Student: What is the target, and where does the binder sit?

Tutor: It is an RNA polymerase II, IV and V subunit 8B-like protein from Byttnerioideae, possibly just one domain. The helical minibinder lies against its strands and neighboring loops.

Student: Here is the target: MSKADHVIFQQVFDVYKVHQEINGVTLIEAQSQLHEIIMLLEVDTERYPMKVGDIFLLSLAYTLSLDGETQTDYNSLEKKETLADSYEYVRHGKLNNVTTENETGTMEINFSFGDLSMLLKGNPSRLSHIEHENKLFLLISKLPYKKPI

And the starting binder: MKELLEIAKEIFERIRENGENESDYKRLASILAELSQFDPEAARLVARFLRSGDFEAIEEIIERME

Tutor: The structures and effects we discuss come from a model, so they are plausible but untested. Each variant is compared with the parent, the best design so far.

Student: What happens with A29F and A33M in helix 2, plus E41H and R51E in helix 3?

Tutor: Ala29 grazes target Val12 and Leu143, Ala33 hydrogen-bonds through its backbone to target Gln10, Glu41 pairs with target Lys3, and Arg51 touches target Glu88. Predicted affinity is far lower, with no reliable pose. Bulk replacing the alanines may crowd the interface, but no substitution is isolated.

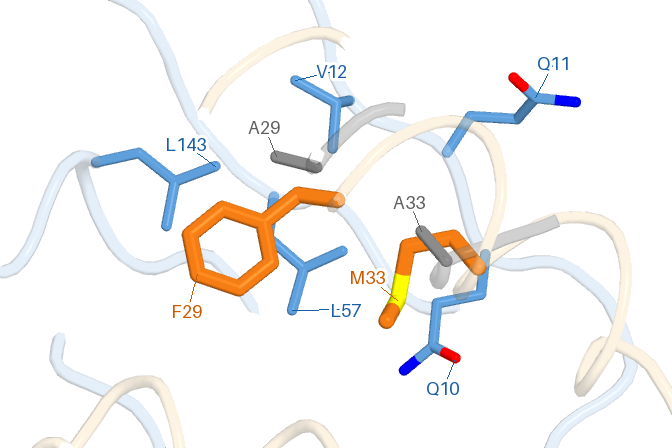
A33M and A29F near target Gln10, Val12 and Leu143, with old side chains gray, new ones orange and target residues blue. In every panel, a dashed line is a polar contact in that particular model; a bond that most other predictions lack is treated as absent in the text.

Student: And E22R alone? Glu22 in helix 2 lies against target Tyr145, hydrogen-bonding through its own backbone.

Tutor: Computed binding holds steady. Arginine instead reaches target Ile55 and the backbone of Gly53, apparently an even trade. The parent stays.

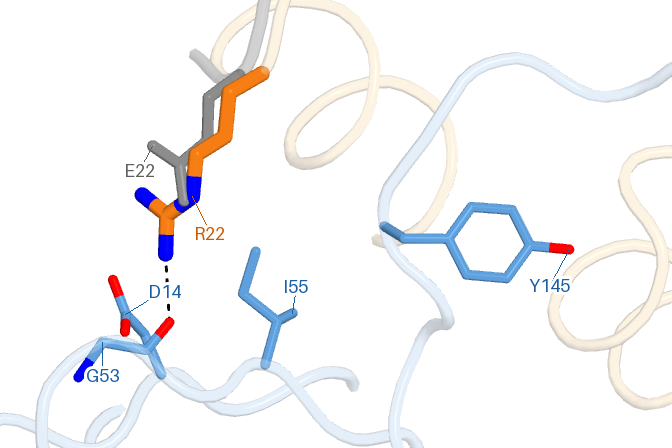
E22R with target Gly53, Ile55 and Tyr145.

Student: Suppose E22R comes with E20V, Y25H and K26V.

Tutor: Loop residue Glu20 touches target Tyr145 and Pro148, Tyr25 covers target Leu143 through Tyr145, and Lys26 pairs with target Asp14 while touching Gln33 and Ile55. The combination is predicted to improve binding and becomes the parent. Val20 has no lasting contact, Arg22 and His25 meet target Leu143, and Val26 keeps target Gln33 and Ile55. Valine may suit that partly nonpolar patch, though credit belongs to the group.

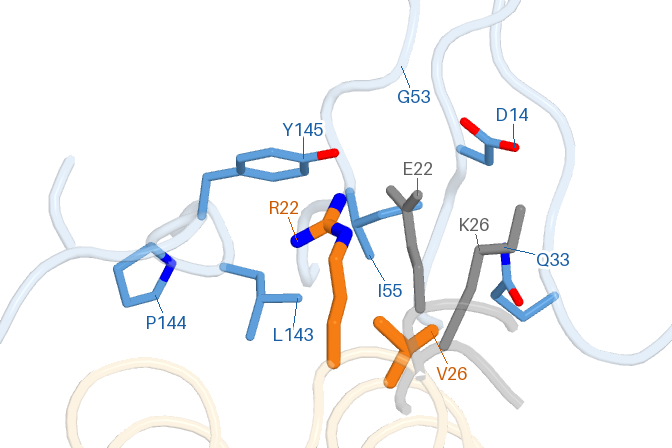
E22R and K26V near target Asp14, Gln33, Ile55 and Leu143.

Student: What about L50A? Leu50 in helix 3 rests on target Leu57, Ser141, Lys142 and Leu143.

Tutor: Predicted affinity is higher, so it carries forward. Alanine retains both target leucines, and binder Val26 now reaches Leu143. A smaller nonpolar group probably lets the helices settle better.

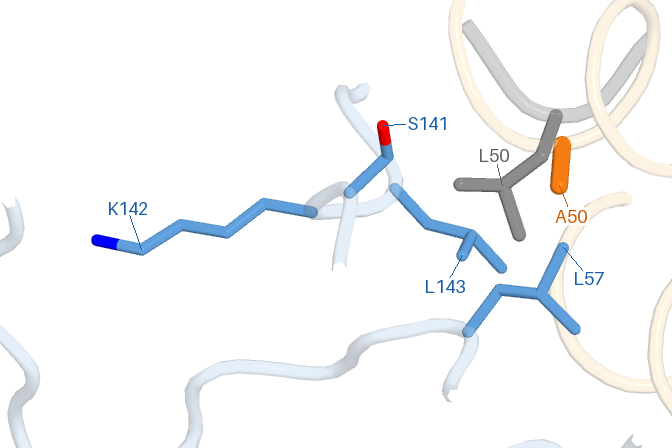
L50A with target Leu57, Ser141, Lys142 and Leu143.

Student: How does E34D fare? Glu34 in helix 2 hydrogen-bonds to target Gln11 and His35, touches Leu34, and forms a salt bridge with Arg126.

Tutor: It is favored by the calculation and joins the parent. Aspartate gives up the salt bridge but keeps the hydrogen bonds and nestles against Gln11, while binder Gln37 gains target Phe9. The shorter acid seems to fit more snugly.

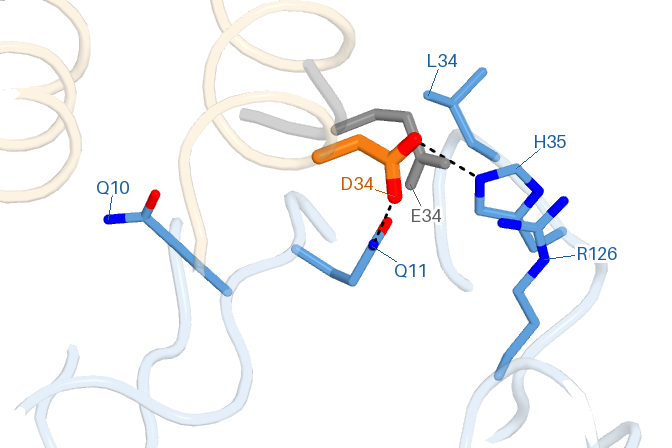
E34D with target Gln11, Leu34, His35 and Arg126.

Student: And F38G, in the loop after helix 2? Phe38 sits on target Ile8 and His129.

Tutor: Computed binding goes down. Glycine makes a backbone hydrogen bond with target Val7, which probably cannot replace the ring's packing. Binder Ala43 also loses its backbone hydrogen bond to target Gln10.

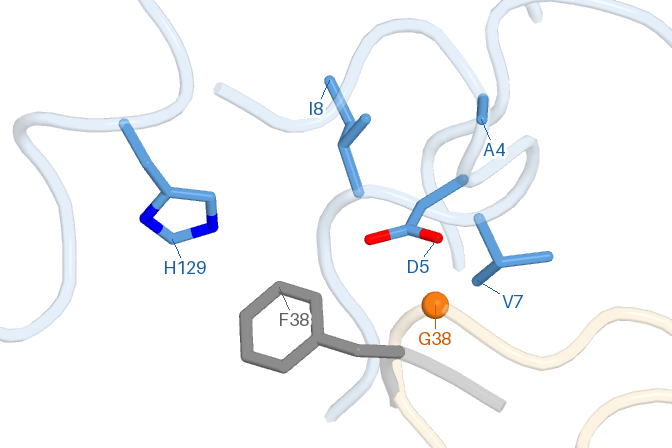
F38G with target Val7, Ile8 and His129.

Student: What does P40A do? Pro40 in helix 3 touches target His6.

Tutor: Predicted affinity is about the same, so proline stays. Alanine still meets His6, suggesting the ring is dispensable, although binder Gln37 and Asp34 lose some contacts.

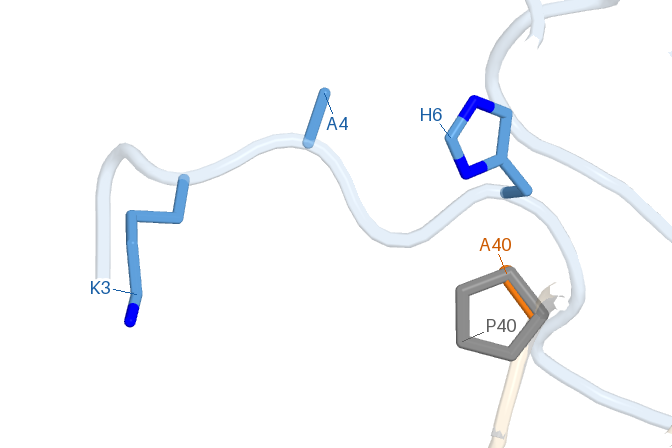
P40A with target Lys3, Ala4 and His6.

Student: And S30A? Ser30 in helix 2 lies against target Val12 and Gln33.

Tutor: The calculation shows no real preference, and serine remains. Alanine touches the same residues, so the hydroxyl seems to add little.

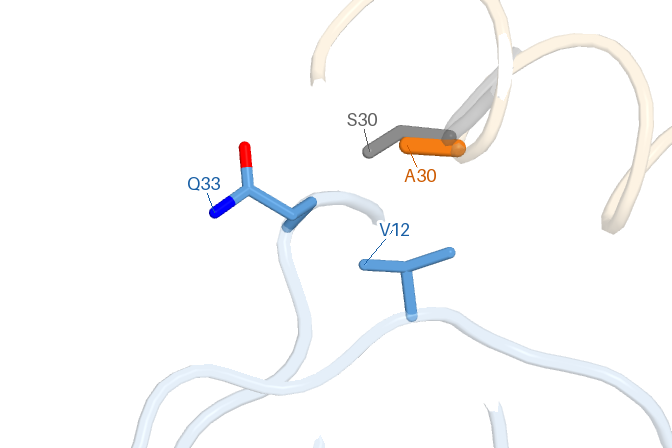
S30A with target Val12 and Gln33.

Student: What of R22E, R27K, F38I and R48Y together?

Tutor: Arg22 now touches target Tyr145, and Phe38 has target Ile8 and His129. Arg27 in helix 2 and Arg48 in helix 3 have no stable partners. The set is predicted to impair binding severely, and no dependable pose emerges. Losing the binder's Phe38 ring may contribute, but the cause is unresolved.

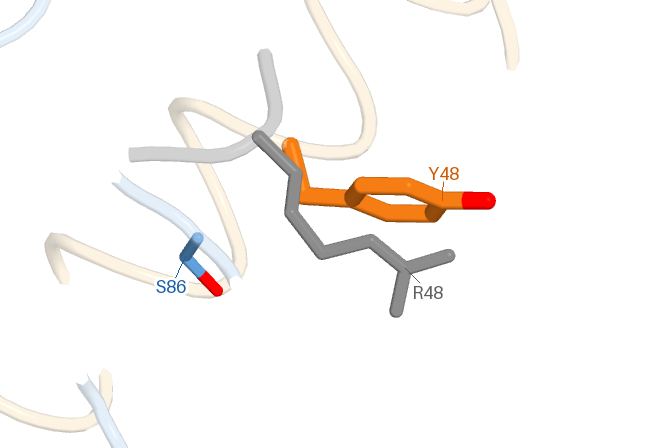
R48Y near target Ser86, with the variant laid onto the earlier design's pose.

Student: How about A50N, where alanine touches target Leu57 and Leu143?

Tutor: That is expected to hurt. Asparagine reaches both leucines, but binder Val26 loses Leu143 and binder Ala43 loses its bond to target Gln10. A larger, polar amide probably fits poorly against these hydrocarbon side chains.

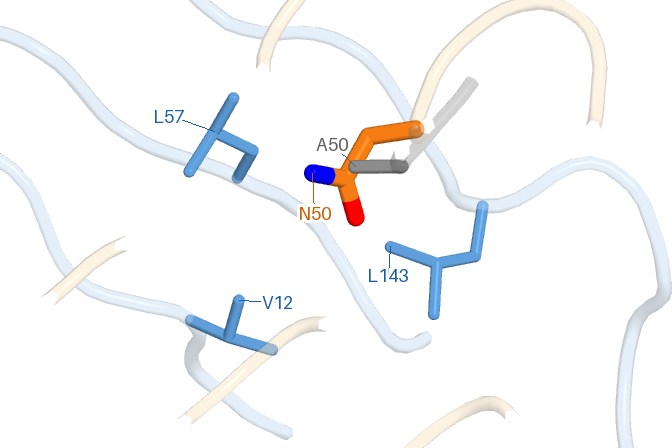
A50N with target Val12, Leu57 and Leu143.

Student: And S30N, at the serine beside target Val12 and Gln33?

Tutor: Computed binding drops sharply. Asparagine hydrogen-bonds to the backbone of Val12 and trades Gln33 for target Leu34, while binder Asp34 stops packing against target Gln11 and Ala43 loses its Gln10 bond. Since serine and alanine both fit, the extra size likely displaces the helix.

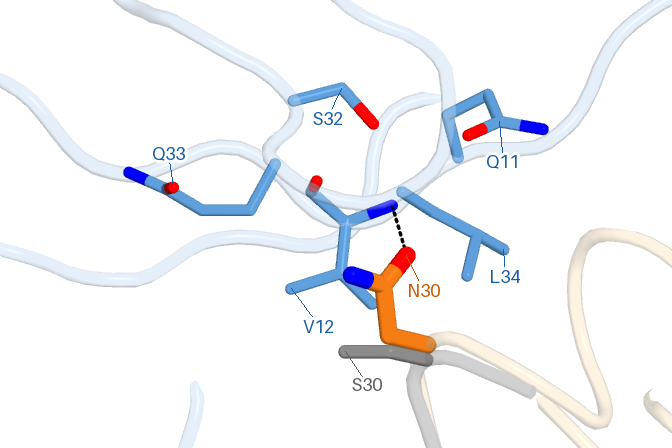
S30N with target Gln11, Val12, Gln33 and Leu34.

Student: What about M1S? The binder's first residue has no persistent target contact.

Tutor: Predicted affinity is essentially unchanged, and the parent stands. Serine makes no contact either. Binder Arg48 gains a salt bridge with target Glu81, without evident benefit.

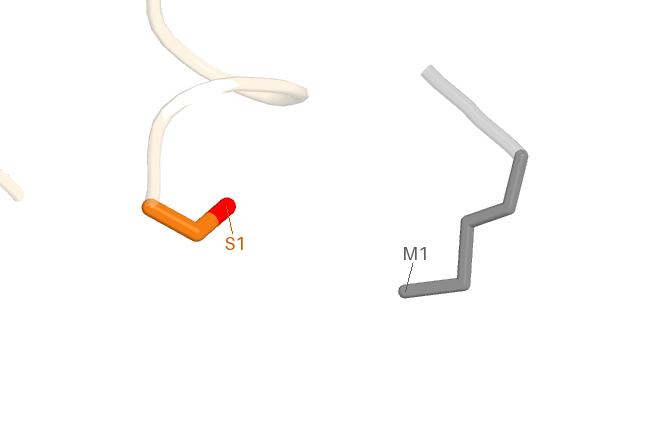
M1S, with the old binder laid onto the new pose and no target residue close enough to draw.

Student: How do D34E, Q37E, P40A and R51K fare together?

Tutor: Asp34 bonds to target Gln11 and His35, Gln37 touches target Phe9 and bonds to the Gln10 backbone, Pro40 meets target His6, and Arg51 meets target Ser141. This variant is strongly disfavored by the calculation. Both new glutamates form salt bridges with target Arg126, but Ala40 and Lys51 only brush the surface, and Ala43 loses its Gln10 bond. Undoing E34D plausibly contributes, though the blame cannot be divided.

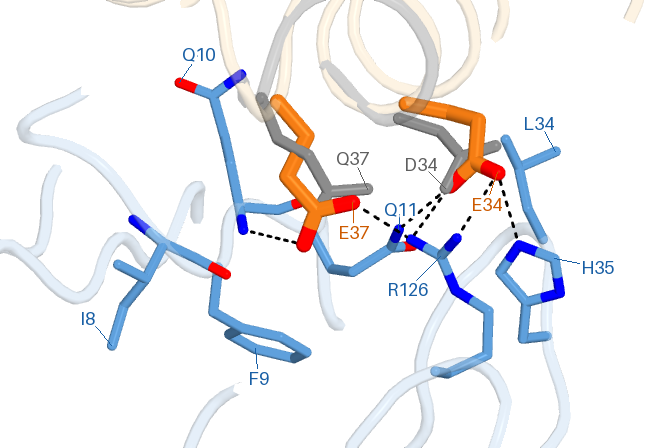
D34E and Q37E with target Gln10, Gln11, His35 and Arg126.

Student: And H25I, A33Q, Q37R and F38H?

Tutor: His25 now lies on target Pro144 and hydrogen-bonds to Tyr145. Ala33 and Gln37 contact target Gln10, and Phe38 covers target Ile8 and His129. Predicted affinity is much lower, with no trustworthy pose. Crowding around Gln10, or a positive charge near target Arg126, could be responsible, but both are guesses.

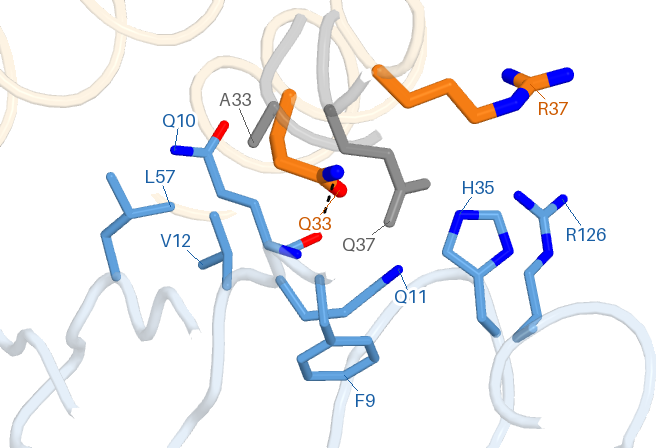
A33Q and Q37R near target Phe9, Gln10 and Arg126.

Student: What happens with L4F, F38I, D39E and R51M?

Tutor: Leu4 in helix 1 skims target Leu34, loop residue Asp39 has no steady partner, Phe38 rests on target Ile8 and His129, and Arg51 on target Ser141. Computed binding goes down steeply. Phe4 packs against target Leu34 and His35, Met51 adds target Glu88, and Glu39 stays free. Ile38 merely grazes target Asp5 and Val7, so the missing ring is again a suspect, though not isolated.

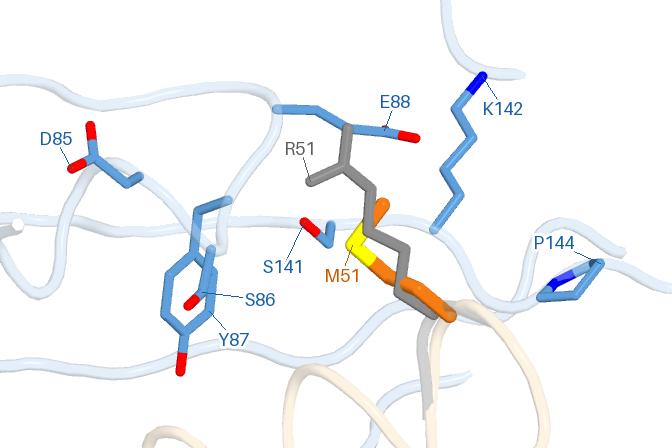
R51M with target Glu88, Ser141 and neighboring residues.

Student: And V26W? Val26 in helix 2 touches target Gln33, Ile55 and Leu143.

Tutor: It is predicted to impair binding. Tryptophan keeps Ile55 and reaches target Asp14 but leaves Gln33 and Leu143. Binder Ser30 also loses Gln33, and Ala43 its Gln10 bond, so the large ring probably shifts the binder.

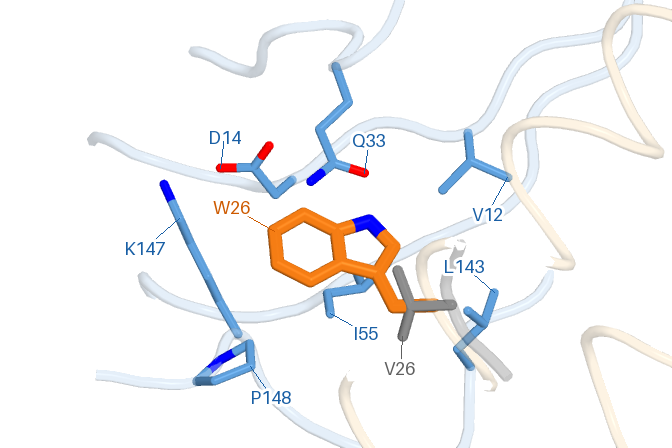
V26W with target Asp14, Gln33, Ile55 and Leu143.

Student: What about R44N? Arg44 in helix 3 touches target Leu66 and forms a salt bridge with Glu81.

Tutor: It is expected neither to help nor to hurt, so arginine stays. Asparagine keeps Leu66, adds target Leu83, and hydrogen-bonds to target Glu81 and Ser86, which seems to offset the lost salt bridge.

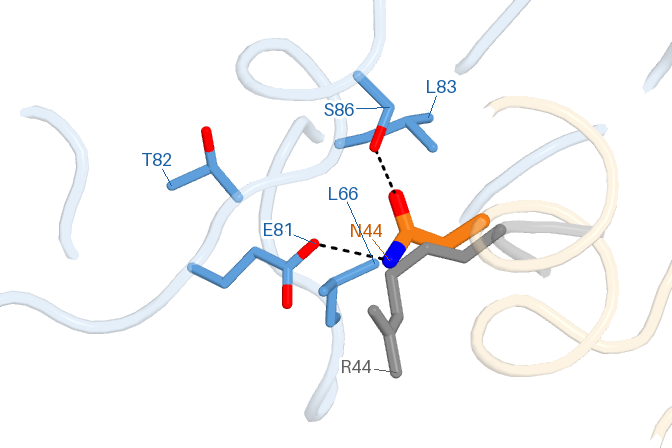
R44N with target Leu66, Glu81, Leu83 and Ser86.

Student: Which design is best overall?

Tutor: The one carrying E20V, E22R, Y25H, K26V, L50A and E34D. Its modelled interface is confident, and its predicted affinity is far higher than the starting binder's: MKELLEIAKEIFERIRENGVNRSDHVRLASILADLSQFDPEAARLVARFARSGDFEAIEEIIERME

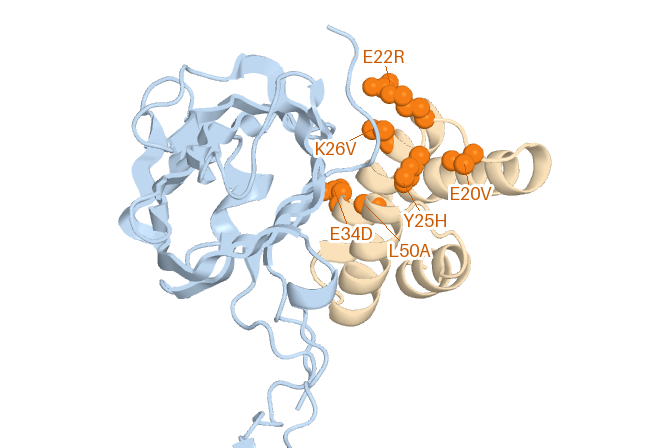
The final complex, with the target pale blue, the binder pale orange and side chains that differ from the start as orange spheres.

Student: So what does this target want from a binder?

Tutor: The predictions favor compact side chains against its strands: alanine at binder position 50 on target Leu57 and Leu143, serine or alanine at 30 on target Val12, and valine over tryptophan at 26 on target Ile55. At 34 they favor aspartate, hydrogen-bonded to target Gln11 and His35. Phenylalanine at 38, on target Ile8 and His129, appears worth keeping.

Binder Ala33, Ser36, Gln37 and Ala43 surround target Gln10, and losing Ala43's bond there repeatedly accompanies weaker predicted binding. Binder Arg22 and His25 cover target Tyr145, though their separate worth is unclear. Positions 1, 40 and 44 tolerate the substitutions tried.

The calculations argue against asparagine at 30 or 50, a bulky ring at 26 and glycine at 38, and against adding a hydrogen bond or salt bridge at the cost of close fit.